Student: The target is the DUF2732 domain-containing protein from Proteus, with this sequence: MTFICQDFLYLIIRGLIMSKESDVTDLINAVREDERKSRAVFYAVRLHSLISKITSEQMERPEIVQLVEGEIENIEHQAQEWNYV
The starting design is an antibody Fv, heavy chain H: and light chain L:, with this sequence: VH: QVQLVQSGAEVKKPGSSVKVSCKASGGSISRLVIGWVRQAPGQGLEWVGSVQPQSGLANYARKFQGRVTITADKSSNIAYMELTSLRFEDTAVYYCARLKPTLLPGIPGGLTMYIDVWGQGTTVTVSS VL: QSALTQPPSASGSPGQSVTISCTGTYNNIGGYNPVSWYQQHAGKVPKLMIFEDSKRPSGVPDRFSGSKSGNTASLTVSGLQAEDEADYYCSSFLRGDFVIVFGGGTKLTVL

A model of the two together, with the target as the first chain:
Amino acid sequence: MTFICQDFLYLIIRGLIMSKESDVTDLINAVREDERKSRAVFYAVRLHSLISKITSEQMERPEIVQLVEGEIENIEHQAQEWNYV
Amino acid sequence: QVQLVQSGAEVKKPGSSVKVSCKASGGSISRLVIGWVRQAPGQGLEWVGSVQPQSGLANYARKFQGRVTITADKSSNIAYMELTSLRFEDTAVYYCARLKPTLLPGIPGGLTMYIDVWGQGTTVTVSS
Amino acid sequence: QSALTQPPSASGSPGQSVTISCTGTYNNIGGYNPVSWYQQHAGKVPKLMIFEDSKRPSGVPDRFSGSKSGNTASLTVSGLQAEDEADYYCSSFLRGDFVIVFGGGTKLTVL
Repeated sequence: MTFICQDFLYLIIRGLIMSKESDVTDLINAVREDERKSRAVFYAVRLHSLISKITSEQMERPEIVQLVEGEIENIEHQAQEWNYV
Repeated sequence: QVQLVQSGAEVKKPGSSVKVSCKASGGSISRLVIGWVRQAPGQGLEWVGSVQPQSGLANYARKFQGRVTITADKSSNIAYMELTSLRFEDTAVYYCARLKPTLLPGIPGGLTMYIDVWGQGTTVTVSS
Repeated sequence: QSALTQPPSASGSPGQSVTISCTGTYNNIGGYNPVSWYQQHAGKVPKLMIFEDSKRPSGVPDRFSGSKSGNTASLTVSGLQAEDEADYYCSSFLRGDFVIVFGGGTKLTVL
């Protein structure tokens, strides 16, 4: 059977192209979700560690302020590092 | 993937200090949590503490508070544990470890962690 | 502190199943504190066998299984093999103290 309608071949090629676009979109969405989860975990670790350090070292208010200010600076510096990596 | 390679064995006198290094390969330590676990001869595993290399924030087990300092150098990809005022009972193998943090789904404040990579260990012997 | 209690030893014959218990409290197991299990052969570094109570890392055989009920976690080793002879440690993470705690360890002997 040598005659296959040109329209039929065109539809097959379009279907393959559309399937490939869908696979790429699914991959992008999976990567975005994974990044959001990783950021949430990262900051949960930071905050739990901070609270535990404050309580275990029985910090006074000036020490707590200094610790939190240091953490703010680290977060701001981290944002710059992510742009370069 | 990520491998943790530690510095060599140390023999120290009581009252001195030791600093053990832990170099990561196959990935950056910057966004990790690096922990330290020790094991005295014939004994079980004992948690020492951890550091987050990105911030430098460290947390110590109560037993070691005041004697241990855990740090990291992001640029060299090396973490360190320094233990001071060494005693005979500090004789142990010291492991560095990578902690894997996760959030428990549907549980507010549900942070958990486990060790997924171990260093090879560094023997520290305290003797006179 | 060693807040997690394990039997100091366990044994079984090749092909049998052995269960190692790890008992703590609400604050370190029974609440929202997933348990991990580590295997350590004599003179070797520990290796993660179970995490999040019952999950296996890639490369760990499915004859290793974990479970938890109330304040007690369990590691079951089925189809025992000679190579399973090792020390086994349970652990959990205490988020309030930001520390890992370990059980005292169980020496598993394959008869």
Every statement about binding here rests on computed structures and interface scores, not on laboratory measurement. Numbering simply runs along each chain. The first mutant combines H:L111Y in CDR-H3 with L:D97A in CDR-L3. H:Leu111 packs against target Val45 and His48, and the backbone of L:Asp97 hydrogen-bonds to target Ser52. How does the pair fare?

Tutor: It is strongly disfavored by the calculation, so the starting design remains the running best. The mutant has no reliably predicted arrangement on the target, which leaves no new contacts to read. The cause stays open, and neither substitution can be singled out.

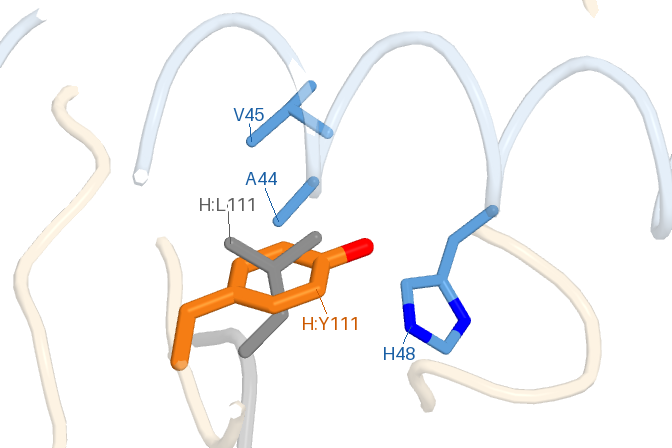
H:L111Y near target Ala44, Val45 and His48, with the old side chain gray, the new one orange and the target blue. Throughout, dashed lines are the polar contacts of just the one model drawn; a bond that most other predictions lack is treated as absent in the text.

Student: Suppose H:L111Y is paired instead with L:G96T. L:Gly96 also makes a backbone hydrogen bond to target Ser52.

Tutor: The calculation disfavors this mutant plainly, though less severely than the one before. The starting design stays in place. Again the model gives no dependable contacts, so they don't explain the result. A threonine side chain might crowd a spot where glycine has none, but that is only an inference.

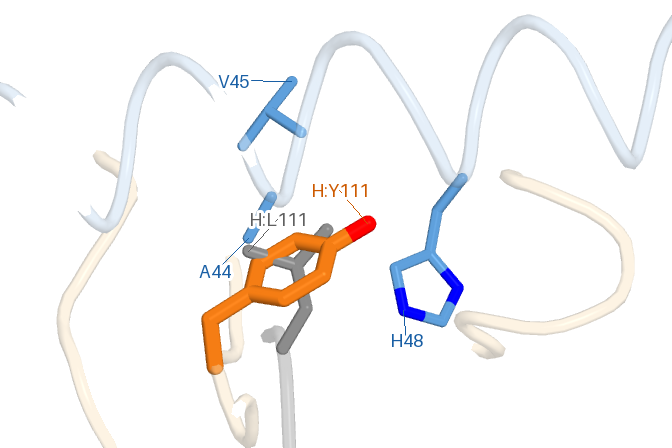
H:L111Y, shown with target Ala44, Val45 and His48.

Student: Next come H:L57Y in CDR-H2 and H:G109D in CDR-H3. H:Leu57 packs on target Ser49, Leu50 and Lys53, while H:Gly109 only grazes target His48.

Tutor: Strongly disfavored by the calculation, and not carried forward. The new side chains can't be placed with confidence. Tyrosine is larger than leucine and may not fit the same space, but the aspartate arrives with it, so the blame can't be divided.

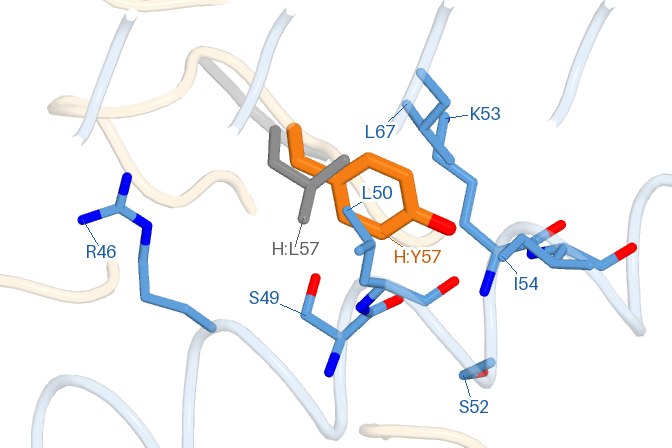
H:L57Y laid onto the earlier design's pose, near target Arg46, Ser49, Leu50, Ser52, Lys53, Ile54 and Leu67.

Student: What about H:T102G with H:L111R, both in CDR-H3? H:Thr102 makes slight contact with target Val41, and H:Leu111 sits against target Val45 and His48.

Tutor: The calculation disfavors the mutant strongly, and the running best doesn't change. No trustworthy new contacts emerge. A likely contributor is charge: arginine replaces a greasy side chain that was resting on a valine. The glycine substitution could matter too.

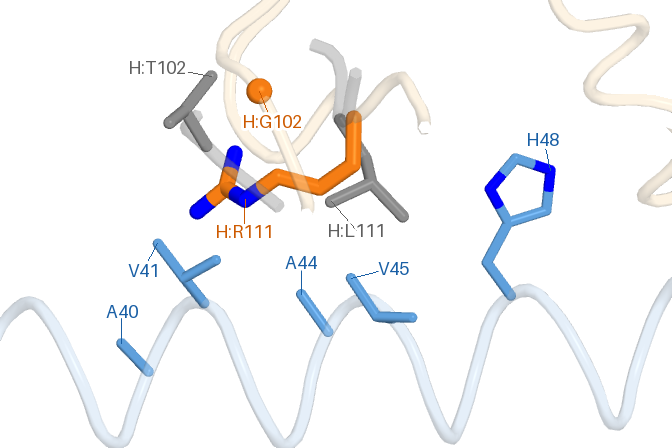
H:L111R and H:T102G beside target Ala40, Val41, Ala44, Val45 and His48.

Student: Then H:L111R with L:F98W in CDR-L3. L:Phe98 packs on target Val45, His48 and Ser49.

Tutor: This too is strongly disfavored by the calculation, and the starting design is kept. The predicted complex is too uncertain to show what either residue does. Arginine again puts charge where leucine met Val45, while tryptophan keeps an aromatic ring but adds bulk. Either could contribute.

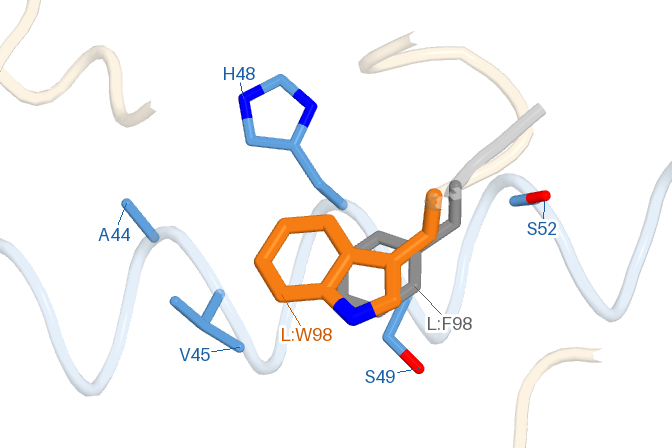
L:F98W laid onto the earlier design's pose, near target Ala44, Val45, His48, Ser49 and Ser52.

Student: A larger set now: H:S55N and H:N59Q in CDR-H2, H:P101Y in CDR-H3, and L:F98Q. H:Ser55 packs on target Asn74 and hydrogen-bonds to it through its backbone. H:Asn59 packs on target Ser49 and hydrogen-bonds to both its side chain and backbone. H:Pro101 packs on target Val41 and Val45, and L:Phe98 has the contacts just described.

Tutor: The calculation strongly disfavors the four together, so none is carried forward. With no dependable pose, their effects can't be separated. One plausible cost is at L:98, where polar glutamine replaces an aromatic ring that packs on valine.

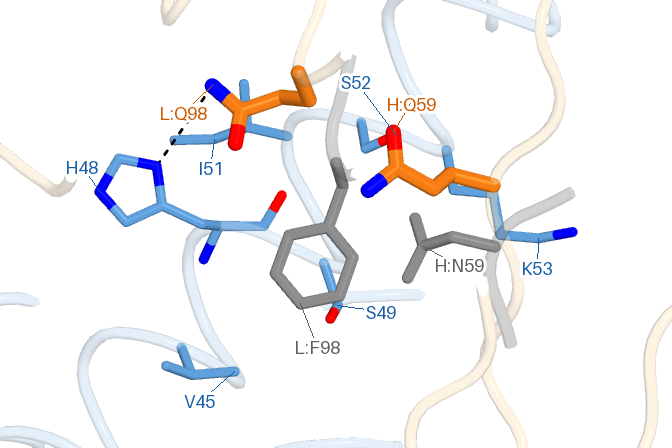
L:F98Q and H:N59Q near target Val45, His48, Ser49, Ile51, Ser52 and Lys53.

Student: Consider H:M113W in CDR-H3 with L:F98L. H:Met113 has no steady target contact, and L:Phe98 still packs on target Val45, His48 and Ser49.

Tutor: Strongly disfavored by the calculation; the starting design remains the running best. The mutant's contacts can't be resolved. Leucine is hydrophobic but lacks the aromatic ring, which may weaken packing on His48. The bulky tryptophan could equally be responsible.

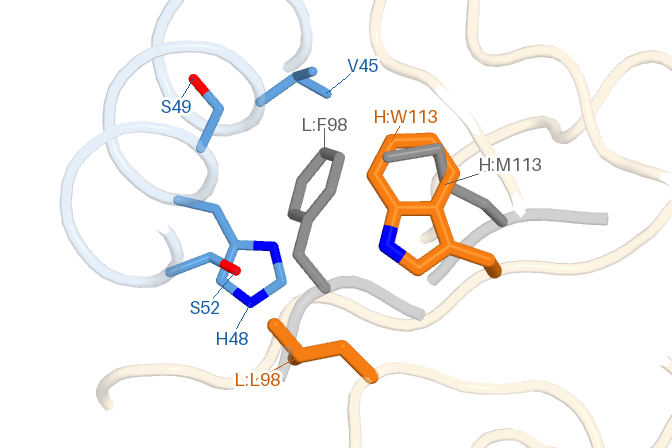
L:F98L and H:M113W, with target Val45, His48, Ser49 and Ser52 drawn.

Student: Now H:V33I in CDR-H1 and H:S55D in CDR-H2. H:Val33 lightly touches target Val45, and H:Ser55 has its packing and backbone hydrogen bond at target Asn74.

Tutor: The calculation favors this mutant, and it becomes the running best, with both substitutions carried forward. H:Ile33 now packs on Val45. H:Asp55 forms a salt bridge with target Arg46 and a hydrogen bond with Asn74, although target Glu71, also negative, lies close by. Some contacts disappear, including H:Arg31 packing on target Phe42. The new opposite-charge pair probably helps, but the isoleucine isn't tested separately.

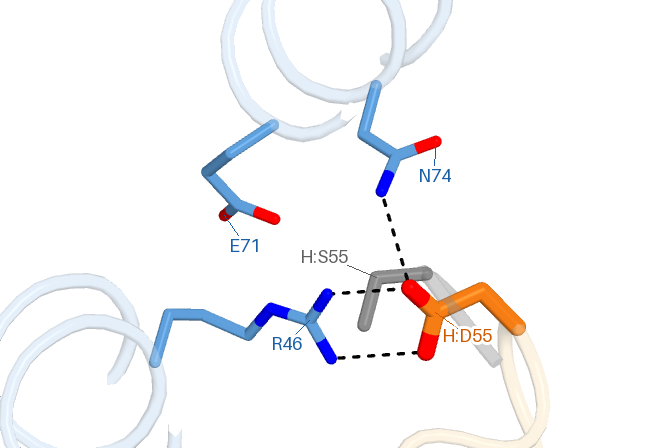
H:S55D with target Arg46, Glu71 and Asn74.

Student: From that running best, try H:P101L and H:L103F in CDR-H3. H:Pro101 packs on target Val41 and Val45, and H:Leu103 on target Ala40 and Val41.

Tutor: The mutant is strongly disfavored by the calculation and is set aside. All four side chains involved, old and new, are hydrophobic, so polarity doesn't account for the drop. Without a reliable pose, size or loop shape remains only a possibility.

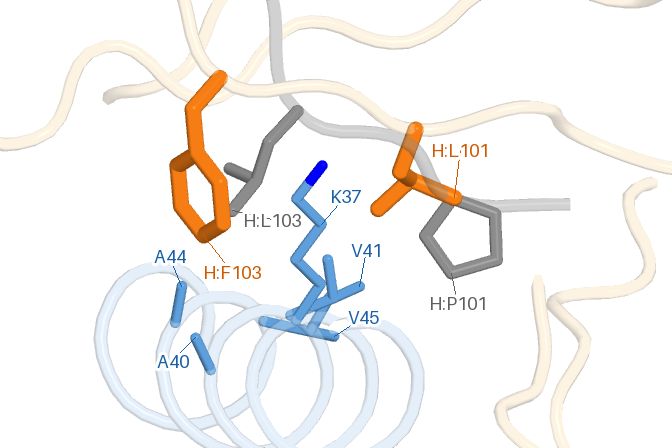
H:L103F and H:P101L near target Lys37, Ala40, Val41, Ala44 and Val45.

Student: How about two acids, H:Q52E in CDR-H2 and H:M113E in CDR-H3? H:Gln52 packs on target Arg46 and hydrogen-bonds to Arg46 and Ser49. H:Met113 now packs on target Val45.

Tutor: Strongly disfavored by the calculation, leaving the running best as it was. No new contacts can be trusted. Glutamate is a poor match for Val45, which may count against H:M113E. At H:52 the nearby arginine might have welcomed a negative charge, so the contacts don't explain any cost there.

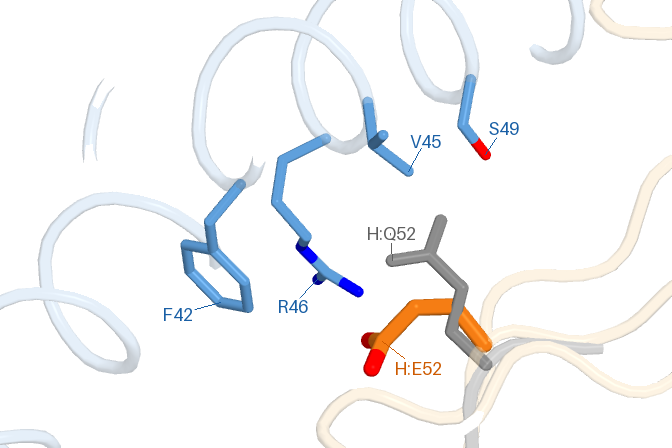
H:Q52E laid onto the earlier design's pose, near target Phe42, Val45, Arg46 and Ser49.

Student: On the light chain, take L:G96N with L:D97I. L:Gly96 now barely reaches target Ser52, while L:Asp97 keeps its backbone hydrogen bond to that serine.

Tutor: The calculation is neutral: this mutant scores about the same, and the running best is retained without it. L:Asn96 still only brushes Ser52, and L:Ile97 keeps the backbone hydrogen bond. That bond doesn't rely on the aspartate side chain, which may be why so large a change in polarity matters little here.

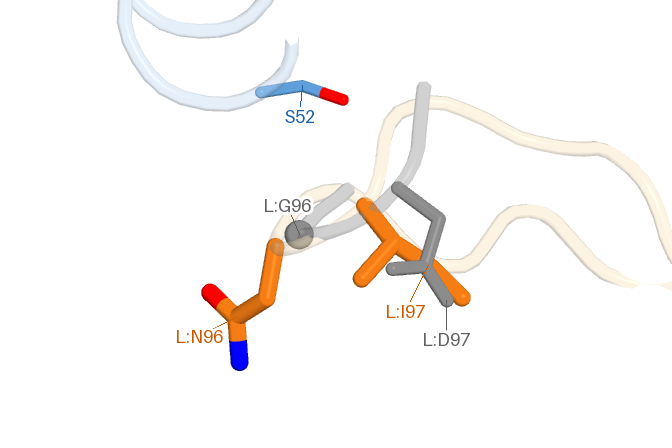
L:D97I and L:G96N beside target Ser52.

Student: Another set of four: H:L103N, H:G109R and H:L111Y in CDR-H3, plus L:G96T. H:Leu103 packs on target Ala40 and Val41, H:Gly109 grazes His48, H:Leu111 packs on Ala44, Val45 and His48, and L:Gly96 is at the edge of Ser52.

Tutor: The calculation favors the set, and all four substitutions enter the running best. H:Tyr111 packs on target Val41, Ala44, Val45 and His48, and hydrogen-bonds to His48. H:Asn103 packs on target Lys37 and Val41. H:Arg109 finds no steady contact, and L:Thr96 touches its neighbors only lightly. In exchange, H:Ile33, H:Pro101 and H:Met113 lose their packing on Val45. Tyrosine's mix of ring and hydroxyl suits this partly greasy, partly polar patch, but the gain belongs to the whole set.

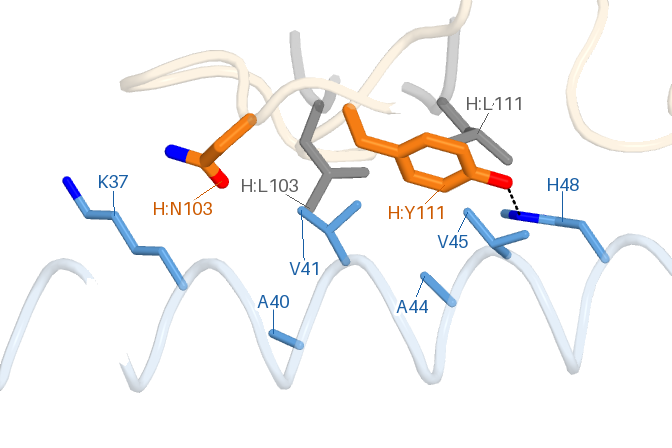
H:L111Y and H:L103N with target Lys37, Ala40, Val41, Ala44, Val45 and His48.

Student: With that as the running best, what of H:Q52E and H:N103D? H:Gln52 packs on target Arg46 and hydrogen-bonds to Arg46 and Ser49; H:Asn103 packs on Lys37 and Val41.

Tutor: The pair is strongly disfavored by the calculation and is dropped. Both acids would sit near positive target residues, so simple charge matching predicts the opposite. The model offers no clear pose to resolve this, and the result remains unexplained.

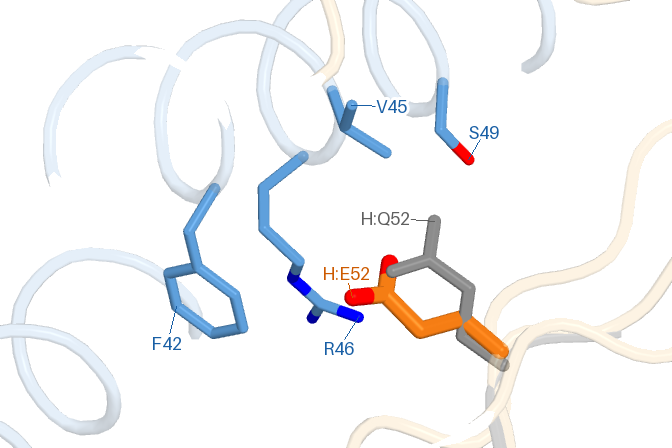
H:Q52E laid onto the earlier design's pose, near target Phe42, Val45, Arg46 and Ser49.

Student: Then H:N59P in CDR-H2 with L:F98L. H:Asn59 still hydrogen-bonds to the side chain and backbone of target Ser49, and L:Phe98 packs on Val45, His48 and Ser49.

Tutor: Strongly disfavored by the calculation, so the running best stands. The replacement contacts are unresolved. Proline has no side-chain amide with which to hydrogen-bond to Ser49, a likely loss, but the change from phenylalanine to leucine comes along with it.

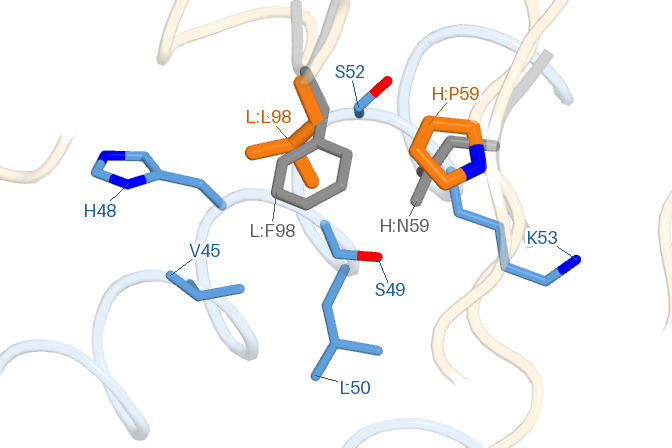
L:F98L and H:N59P laid onto the earlier design's pose, near target Val45, His48, Ser49, Leu50, Ser52 and Lys53.

Student: Next, H:Y114V in CDR-H3 and L:D97A. H:Tyr114 has no steady target contact, and L:Asp97 makes its backbone hydrogen bond to Ser52.

Tutor: This mutant is favored by the calculation and becomes the running best, with both substitutions kept. H:Val114 also makes no steady contact, and L:Ala97 preserves the backbone bond. The gains appear elsewhere: H:Arg31 hydrogen-bonds to target Asn83 and, backbone to backbone, to Val85, while H:Leu32 packs on Val85. H:Gln52 loses its hydrogen bond to Ser49. The contacts at the two changed positions don't explain the improvement.

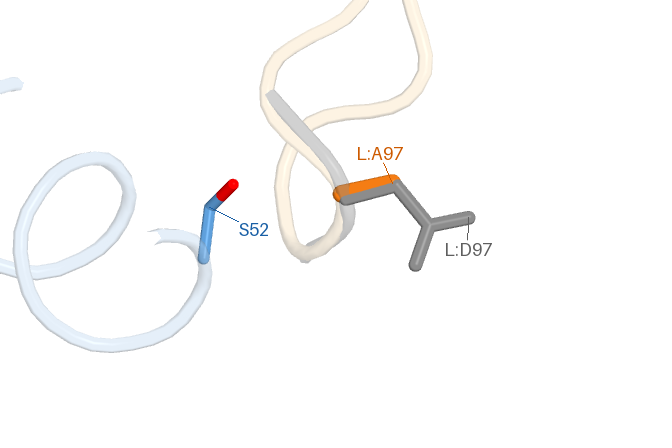
L:D97A near target Ser52, with the old binder laid onto the new pose.

Student: From there, H:R31I in CDR-H1 goes with L:F98T. H:Arg31 makes a salt bridge with target Glu81, hydrogen bonds to Asn83 and Val85, and packing on Val85. L:Phe98 packs as before on Val45, His48 and Ser49.

Tutor: The calculation strongly disfavors it, and the running best is unchanged. This time the contacts can be read: H:Ile31 has no steady partner, and L:Thr98 only skims His48, Ser49 and Ser52. Losing a charge partner for Glu81 and an aromatic ring both plausibly hurt, though their shares are unknown.

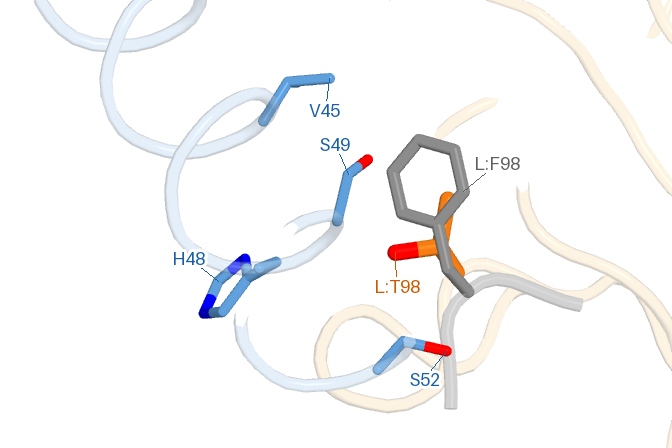
L:F98T with target Val45, His48, Ser49 and Ser52.

Student: Would H:R31K, H:N103L, H:Y111L and L:R95K behave differently? H:Arg31 has the contacts just given, H:Asn103 hydrogen-bonds to target Lys37, H:Tyr111 packs on Val41, Ala44, Val45 and His48 with a hydrogen bond to His48, and L:Arg95 packs on His48.

Tutor: The mutant is plainly disfavored by the calculation and isn't adopted. The binder shifts on the target. H:Lys31 makes no steady contact despite keeping its positive charge. H:Leu103 packs on Ala40, Val41 and Ala44 but no longer bonds to Lys37; H:Leu111 keeps most of its packing but loses the hydrogen bond; L:Lys95 still packs on His48. The lost polar contacts may outweigh the added greasy ones.

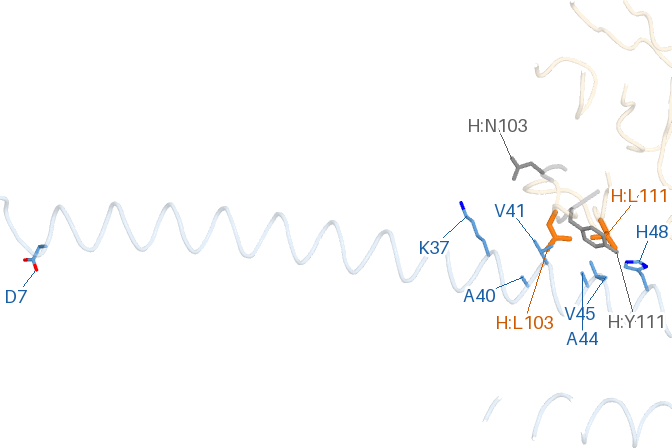
H:Y111L and H:N103L near target Asp7, Lys37, Ala40, Val41, Ala44, Val45 and His48.

Student: And H:L32W, H:L57S, H:N59H and H:N103W together? H:Leu32 packs on target Val85; H:Leu57 on Arg46, Ser49 and Leu50; H:Asn59 on Ser49, with hydrogen bonds to Ser49 and Ser52; and H:Asn103 hydrogen-bonds to Lys37.

Tutor: Strongly disfavored by the calculation, with no credible placement for the new side chains. Serine offers much less hydrophobic surface than leucine at H:57, a plausible cost, but four simultaneous changes prevent any firm assignment.

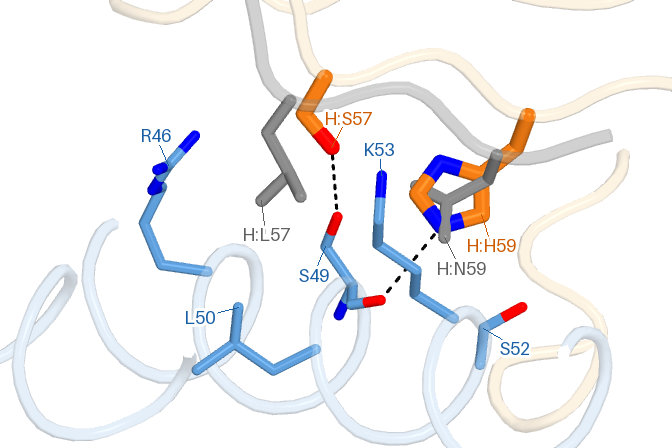
H:N59H and H:L57S beside target Arg46, Ser49, Leu50, Ser52 and Lys53.

Student: Which design is the overall best?

Tutor: The one that introduced H:Y114V and L:D97A, which also carries H:V33I, H:S55D, H:L103N, H:G109R, H:L111Y and L:G96T. The calculation favors it strongly over the start, with moderate confidence in its predicted interface. Its sequence is: VH: QVQLVQSGAEVKKPGSSVKVSCKASGGSISRLIIGWVRQAPGQGLEWVGSVQPQDGLANYARKFQGRVTITADKSSNIAYMELTSLRFEDTAVYYCARLKPTNLPGIPRGYTMVIDVWGQGTTVTVSS VL: QSALTQPPSASGSPGQSVTISCTGTYNNIGGYNPVSWYQQHAGKVPKLMIFEDSKRPSGVPDRFSGSKSGNTASLTVSGLQAEDEADYYCSSFLRTAFVIVFGGGTKLTVL

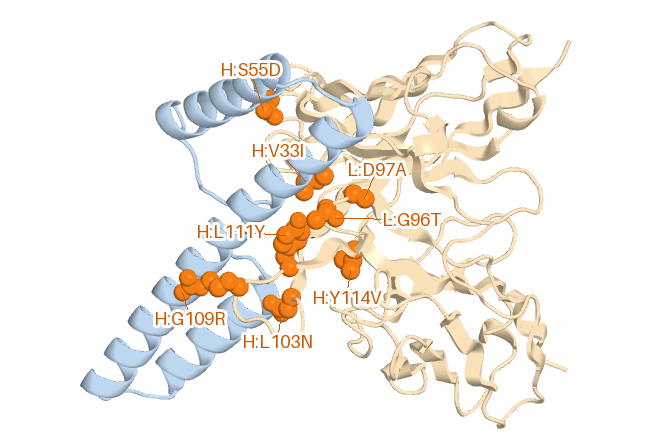
The whole complex, target pale blue and binder pale orange, with side chains that differ from the start as orange spheres.

Student: So what does this target want from a binder?

Tutor: The predictions favor a hydrophobic center edged with matched polar contacts. At the center, L:98 favors phenylalanine against Val45, His48 and Ser49: mutants with Trp, Gln, Leu or Thr there are all disfavored, though always alongside other changes. H:111 favors leucine or tyrosine, depending on the rest of the design, since tyrosine is disfavored in two early mutants yet favored in a later set. Arginine there is best avoided.

Around that center, H:Asp55 suits Arg46, H:Arg31 suits Glu81, and H:Arg109 pairs with Glu33. H:Asn59 serves Ser49 and Ser52, and H:Asn103 reaches Lys37. H:Leu57 supplies packing, with both Tyr and Ser disfavored in combination. H:Gln52 is better left neutral, as both mutants with glutamate there fare badly for unclear reasons. At L:97 the backbone makes the contact, so several side chains seem tolerable.

The predictions also warn against acid or tryptophan at H:113, and against replacing H:Pro101 with Tyr or Leu. Because nearly every mutant changes several residues at once, these are leanings to test one substitution at a time, not settled rules.